# Redesigning a minibinder for a MazG domain protein

The target was the NTP pyrophosphohydrolase MazG putative catalytic core domain-containing protein from Lactobacillales.

Target sequence: MQTMKRLVEEVEYYIDKTNQLTLIDNYEIMYHLLDNLGDLSRAIRSLTFSKDQQHTQSINVYIMNNAIGDMLYLLILLSRKKGCSFMFDTEIKDATDPLYHLVVLLEKIYANLDKDGWKEEQRWIAEIVGTLRQIATKYDFALEECLSNRIDKF

Starting binder: GKKKALKKIQKILDEDDPSGSDSEELFRIASALFSFVFDNFDDLDDDDLEKDVIRLYDVADEAFNFRVKGPKEEEAKKLLKKIRKKVKKLL

Co-folded model of the target and the binder:
Amino acid sequence: MQTMKRLVEEVEYYIDKTNQLTLIDNYEIMYHLLDNLGDLSRAIRSLTFSKDQQHTQSINVYIMNNAIGDMLYLLILLSRKKGCSFMFDTEIKDATDPLYHLVVLLEKIYANLDKDGWKEEQRWIAEIVGTLRQIATKYDFALEECLSNRIDKF
Amino acid sequence: GKKKALKKIQKILDEDDPSGSDSEELFRIASALFSFVFDNFDDLDDDDLEKDVIRLYDVADEAFNFRVKGPKEEEAKKLLKKIRKKVKKLL
């Protein structure tokens, strides 16, 4: 499994090669993040209430992996558009309600999409990444796996 | 059950026809299939079909919403044909 640093570098190369910085605006990125949060939320709900169905558990973990991978890609893209570093090793506390925490963080980012000089926003992205790691860890997979699978779609 | 779910998937596949934008139509079909499969996992209980529908959604999303044309549109068309054939065979 490649390191997160190398995976992020590969994503950044793809973004530049395919001109994503000029083709997709910030509001489109936010709509895609919300769409993937919805998929993630729905998969978590299904896993919570489908205890005895191994088939249902397997496919919902697959959907979660996809949603997290897409969200990581989109956050890297947004960080690059804003000229701030994508921070993936920031230590954060586990949230009591990680899905609600993601909603709160995405709202804060959305409210600041037109601002220059992202500092707090960079930290909020790092907090989203940490909360996604919390979710992935709960279901026995790594963020590196999610991003690697997303890169395979290039 | 499974047969009823497959007939509904077949209906989704049969009602749509490409119009002005191949990638937009492909994404509409993919979204409808994805939503239906997501709601009906237990009735379908067919990993290969479900993964094909998920892959179709991912590819169509890339083509239309991320504007990665050509190869992704062709892959989506191939997946749609594969899904249509598989559903017909299972019915």
């Amino acid at each position: 499994m490649q390191t997160m640093k190398r995976l992020v570098e590969e994503v950044e190369y793809y973004i530049d090669k395919t001109n994503q910085l000029t083709l997709i605006d910030n509001y489109e990125i936010m709509y895609h993040l919300l769409d993937n949060l919805g998929d993630l939320s729905r998969a978590i709900r299904s896993l919570t209430f489908s205890k005895d169905q191994q088939h249902t558990q397997s496919i919902n973990v697959y959907i979660m992996n996809n949603a997290i991978g897409d969200m990581l890609y989109l956050l890297i893209l947004l960080s690059r558009k804003k000229g701030c570093s994508f921070m993936f090793d920031t230590e954060i506390k586990d949230a009591t309600d990680p899905l609600y925490h993601l909603v709160v963080l995405l709202e804060k980012i959305y409210a600041n999409l037109d601002k220059d000089g992202w500092k707090e926003e960079q930290r909020w992205i790092a907090e989203i990444v940490g909360t996604l790691r919390q979710i992935a860890t709960k279901y026995d997979f790594a963020l590196e796996e999610c991003l690697s699978n997303r890169i395979d779609k290039f | 059950g499974k047969k009823k779910a497959l007939k509904k998937i077949q209906k989704i596949l049969d009602e749509d026809d490409p119009s002005g934008s191949d990638s937009e139509e492909l994404f509409r079909i993919a979204s409808a299939l994805f939503s239906f499969v997501f709601d009906n996992f237990d009735d379908l209980d067919d990993d290969d079909l479900e993964k094909d529908v998920i892959r179709l959604y991912d590819v169509a999303d890339e083509a239309f919403n991320f504007r990665v044309k050509g190869p992704k549109e062709e892959e989506a068309k191939k997946l749609l044909k594969k899904i249509r054939k598989k559903v017909k065979k299972l019915l």

All structures and binding outcomes here were computed predictions, and none was measured in an assay.

## Binder helix 2 and the surrounding contacts

Step 1 made F41Y/K72Y in the starting binder, the first reference. Binder Phe41 had rested against target Ile59 and Ile63, and Lys72 had hydrogen-bonded to the backbone of target Lys153. The variant was predicted to bind less readily and was dropped. It could not be placed reliably on the target, leaving the cause unclear.

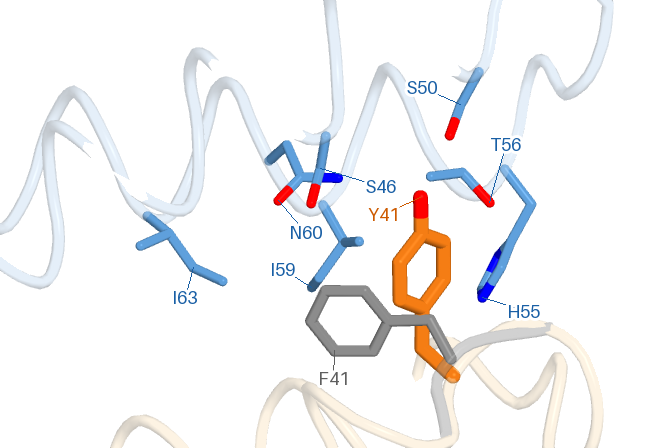
F41Y overlaid on the reference pose near target Ile59 and Ile63, with the old side chain gray, the new one orange and target residues blue. Here and below, any dashes link polar atoms that lie close in one sampled model; a bond that most other predictions lack is treated as absent in the text.

Step 2 tried F34N/D39Q/F66L. Binder Phe34 had touched target Asp39, binder Asp39 had paired with target Arg42, and Phe66 had nestled among target Ile24, His32, Tyr73 and Leu74. Predicted binding went down sharply, so the reference stood. No dependable pose emerged, perhaps because losing both rings removed too much packing surface.

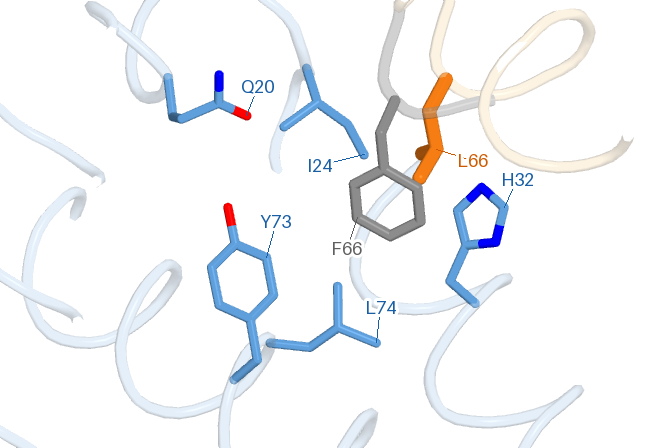
F66L among target Ile24, His32, Tyr73 and Leu74.

Step 3 introduced I29A/F41L/K51Y. Of these binder residues, only Phe41 had steady partners, target Ile59 and Ile63. Following the changes, the binder was predicted to bind more strongly and became the reference. Leu41 lay against target Thr56 and Ile59, Tyr51 covered target Ile59 and Tyr62, and binder Asp45 gained a hydrogen bond to target His55. Broader coverage of this largely nonpolar patch may have helped.

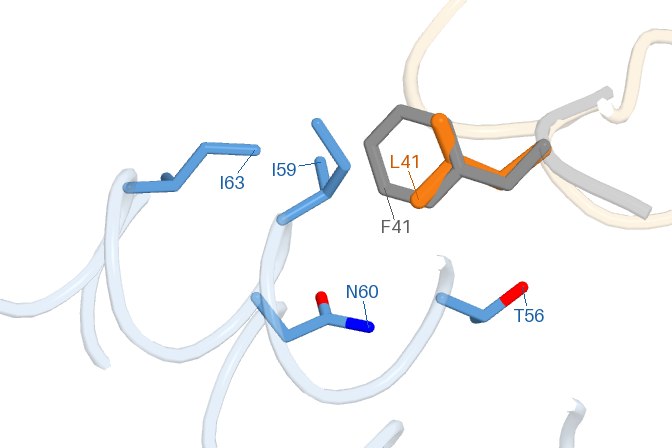
F41L beside target Thr56, Ile59 and Ile63.

Step 4 made F34L/F38Y/L41G/D61E. Binder Phe34 and Phe38 had shared target Ile63, with Phe38 also reaching target Arg42 and Ala43. Leu41 had touched target Thr56 and Ile59, and Asp61 had sat near target Asp70. The variant was expected to bind far less readily and was discarded. Its placement was uncertain, though glycine could have both removed packing and loosened the helix.

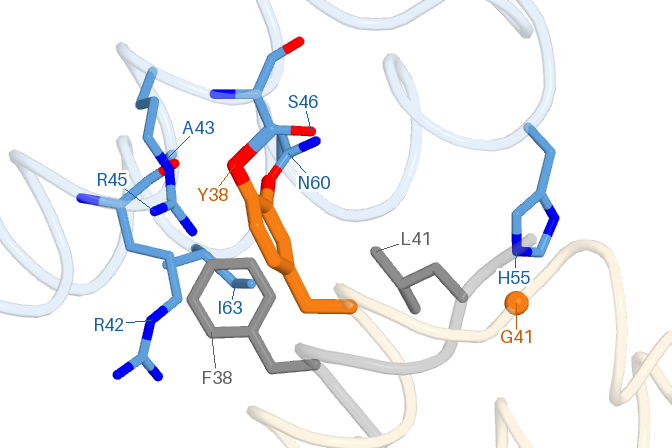
F38Y/L41G near target Arg42, Ala43 and Ile63.

Step 5 tried F34Y/L41I/D42N/F66S. Binder Phe34 had contacted target Ile63, Leu41 and Asp42 had shared target Thr56, and Phe66 had met target Ile24, Tyr73 and Leu74. Computed binding fell steeply, leaving the reference unchanged. There was no trustworthy pose, but a small polar serine seemed a poor match for Phe66's former partners.

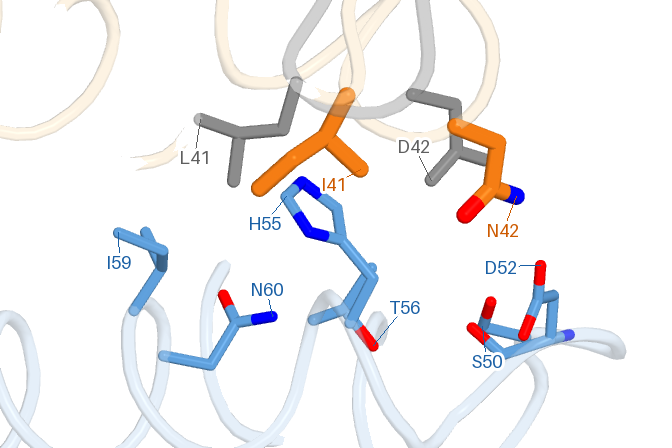
L41I/D42N near target His55, Thr56 and Ile59.

## Around target Asp39 and Tyr73

Step 6 introduced F38R/D47T. Binder Phe38 had leaned on target Arg42, Ala43 and Ile63, and Asp47 on target His55. Afterwards the binder was predicted to bind more strongly, and both changes were carried forward. Arg38 formed a salt bridge with target Asp39, while Thr47 only grazed target His55 and Ile59. The new charge pair plausibly outweighed repulsion from target Arg42, which Arg38 also touched.

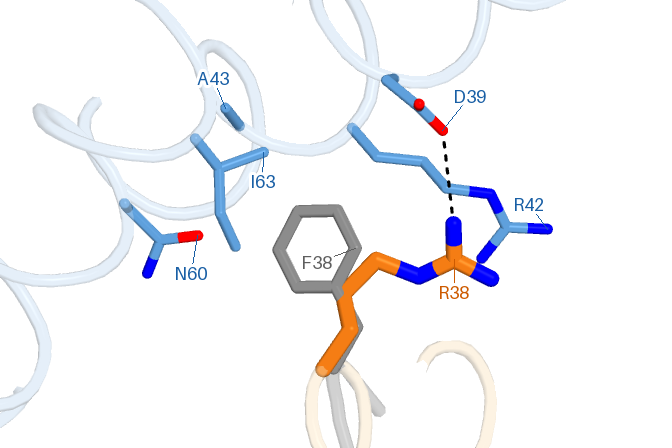
F38R beside target Asp39, Arg42 and Ile63.

Step 7 made F34Y/E50A/V59A/F66Y. Binder Phe34 had touched target Asp39 and Ile63, Glu50 had hydrogen-bonded to target His55, and Val59 had lacked a steady partner. Phe66 had lain among target Ile24, His32, Tyr73 and Leu74. The variant was modelled to bind more readily and became the reference. Tyr34 hydrogen-bonded to target Asp39, a possible source of the gain, while Ala50 just brushed target Ile59. Tyr66 lost target Ile24 but kept the other packing and a backbone hydrogen bond to target Gln20.

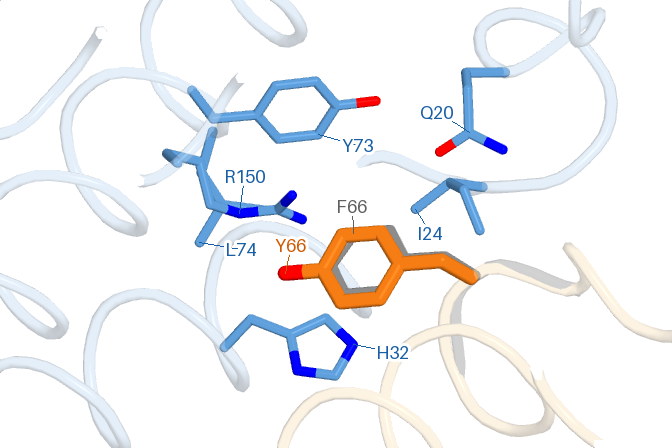
F66Y among target Gln20, His32, Tyr73 and Leu74.

## Along target His55, Thr56 and Ile59

Step 8 tried D39E/D45H/D58Q. Binder Asp39 had skimmed target Arg42, Asp45 had hydrogen-bonded to target His55, and Asp58 had formed a salt bridge with target Lys153. Predicted binding went down, and the changes were dropped. Glu39 stayed marginal, His45 touched target His55 without the bond, and Gln58 hydrogen-bonded to target Asn66. That probably did not repay the lost charge pair.

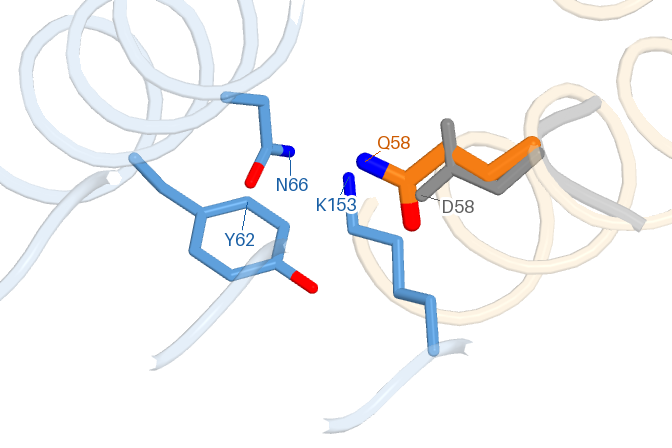
D58Q beside target Tyr62, Asn66 and Lys153.

Step 9 introduced L41Y/D45Q. Binder Leu41 had met target Thr56 and Ile59, and Asp45 had bonded to target His55. Following these changes, computed binding was much weaker, and the reference stayed. Gln45 kept the hydrogen bond and Tyr41 additionally reached target His55, but binder Asp42 stopped packing against target Thr56. Tyrosine may have crowded the site, though the contacts did not explain so large a loss.

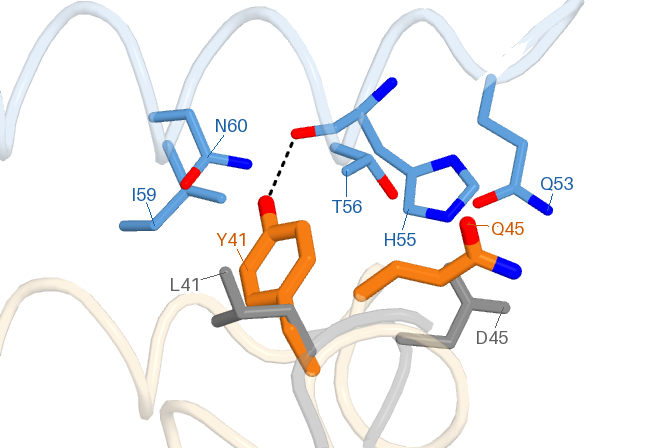
L41Y/D45Q near target His55, Thr56 and Ile59.

Step 10 made L41Y/Y51K/Y66F. Binder Leu41 and Tyr51 had together covered target Thr56, Ile59 and Tyr62, and Tyr66 had touched target His32, Tyr73 and Leu74. The variant was predicted to bind far less readily and was set aside. Tyr41 and Phe66 retained their positions' partners, whereas Lys51 kept only target Tyr62. Thinner coverage of target Ile59 or extra bulk at binder position 41 could have been responsible.

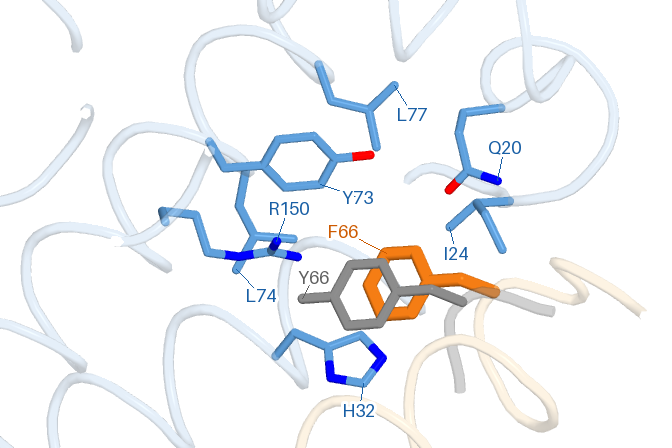
Y66F among target Ile24, His32, Tyr73 and Leu74.

## Charged and aromatic contacts across the interface

Step 11 tried R38F/D45G/R67G. Binder Arg38 and Arg67 had formed salt bridges with target Asp39 and Glu28, respectively, and Asp45 had bonded to target His55. Modelled binding dropped greatly, so nothing was kept. Phe38 offered only packing, Gly45 made glancing contact, Gly67 had no steady partner, and binder Asp42 lost its hydrogen bond to target Thr56. The combined loss of polar contacts was the likely cause.

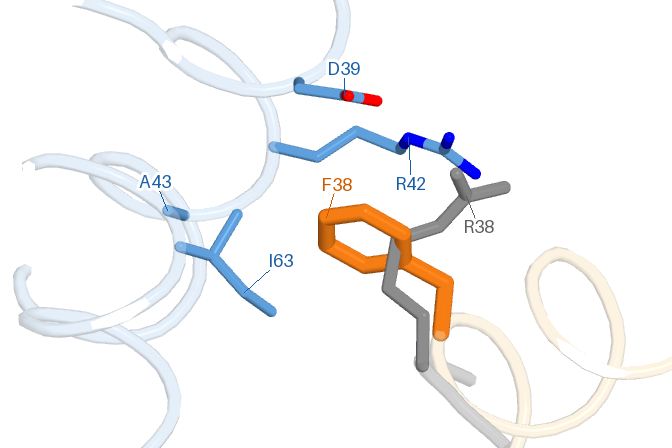
R38F beside target Asp39, Arg42 and Ile63.

Step 12 introduced T47K/Y66A. Binder Thr47 had grazed target His55 and Ile59, while Tyr66 had sat against target His32, Tyr73 and Leu74. Afterwards the binder was expected to bind much more weakly, and the reference remained. No reliable pose was found, but alanine presumably could not fill the ring's space.

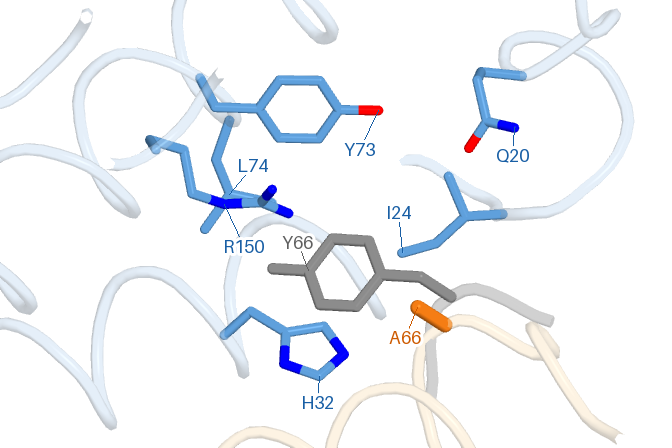
Y66A among target His32, Tyr73 and Leu74.

Step 13 made Y34R/L41Y/Y66F/K77R. Binder Tyr34 had bonded to target Asp39, Leu41 had touched target Thr56 and Ile59, and Tyr66 had met target His32, Tyr73 and Leu74. Binder Lys77 had made no lasting contact. The variant was predicted to bind far less readily and was discarded. Arg34 paired with target Asp39, but Phe66 lost target His32 and Tyr51 lost target Ile59. Tyr41 reached target His55 while binder Asp45 lost its bond there, suggesting crowding.

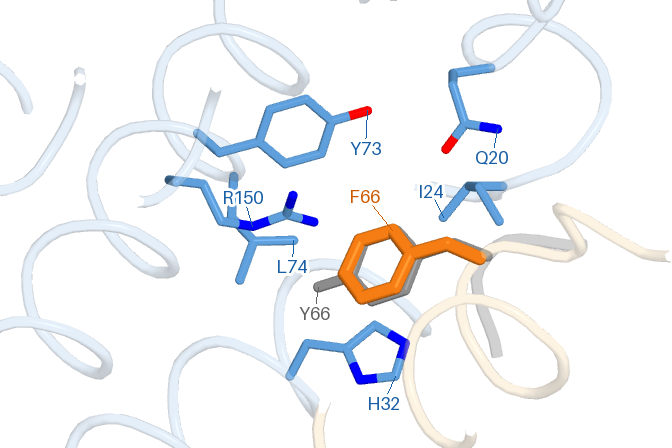
Y66F near target Gln20, His32, Tyr73 and Leu74.

Step 14 tried D39A/D45V/E62Q/R67D. Binder Asp39 had skimmed target Arg42, Asp45 had bonded to target His55, and Glu62 and Arg67 had paired with target Arg150 and Glu28, respectively. Computed binding went down sharply, and the reference stood. Ala39 stayed marginal, Val45 rested on target His55 and Thr56 without a bond, and both salt bridges vanished. Their loss probably mattered, and target Glu28 may have repelled binder Asp67.

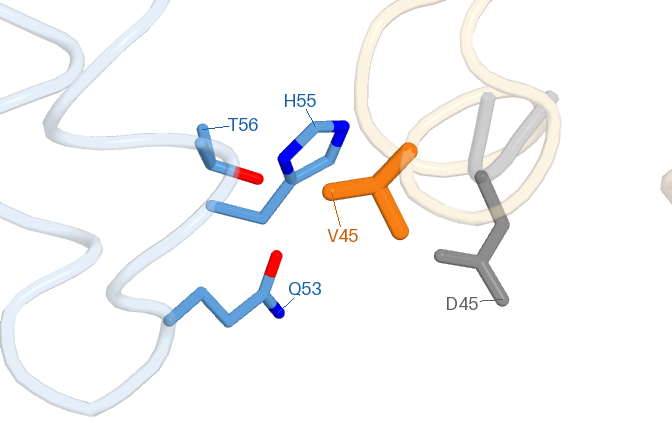
D45V beside target Gln53, His55 and Thr56.

Step 15 introduced R38W/I54Q/Y66I/K72Q. Binder Arg38 had paired with target Asp39, and Ile54 had touched target Tyr62 and Ile63. Tyr66 had met target His32, Tyr73 and Leu74, and Lys72 had bonded to the backbone of target Lys153. Following these changes, predicted binding was far weaker, and none was retained. The pose was unresolved, so lost charge pairing and poorer packing were only guesses at the cause.

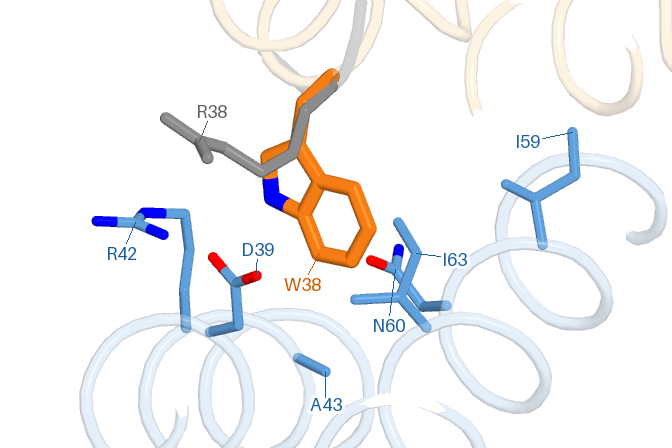
R38W overlaid on the reference pose near target Asp39, Arg42 and Ile63.

## The whole interface

The best design came from step 7 and carried I29A/F34Y/F38R/F41L/D47T/E50A/K51Y/V59A/F66Y. It was predicted to bind far better than the start, with a confidently modelled interface.

Best design: GKKKALKKIQKILDEDDPSGSDSEELFRAASALYSFVRDNLDDLDDTDLAYDVIRLYDAADEAFNYRVKGPKEEEAKKLLKKIRKKVKKLL

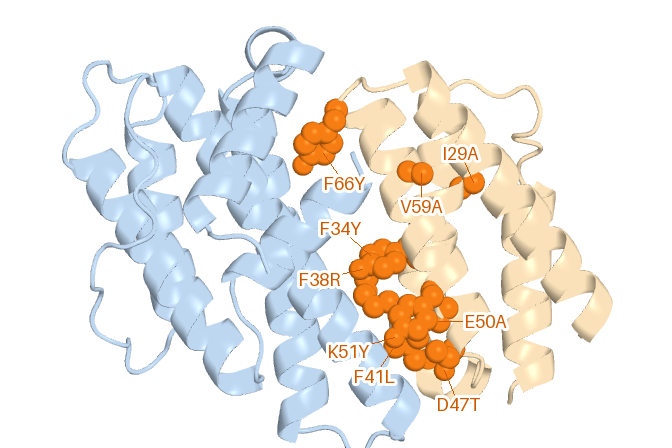
The final complex, with the target pale blue, the binder pale orange and side chains changed from the start as orange spheres.

No change was tested alone, so each position's preference was an inference. For packing, the predictions favored an aromatic ring at binder position 66 against target His32, Tyr73 and Leu74. They also favored binder Leu41, Tyr51 and Ile54 over the patch formed by target Thr56, Ile59, Tyr62 and Ile63.

Around these patches they favored complementary polar groups. Binder Tyr34 and Arg38 engaged target Asp39, and binder Arg67 met target Glu28. The binder's acidic Asp58 and Glu62 faced target Lys153 and Arg150, while its Asp42 and Asp45 hydrogen-bonded to target Thr56 and His55.

The predictions argued against tyrosine or glycine at binder position 41, a nonaromatic residue at 66, and giving up the salt bridges at 38, 58, 62 or 67. Every variant with such a change fared worse than its reference.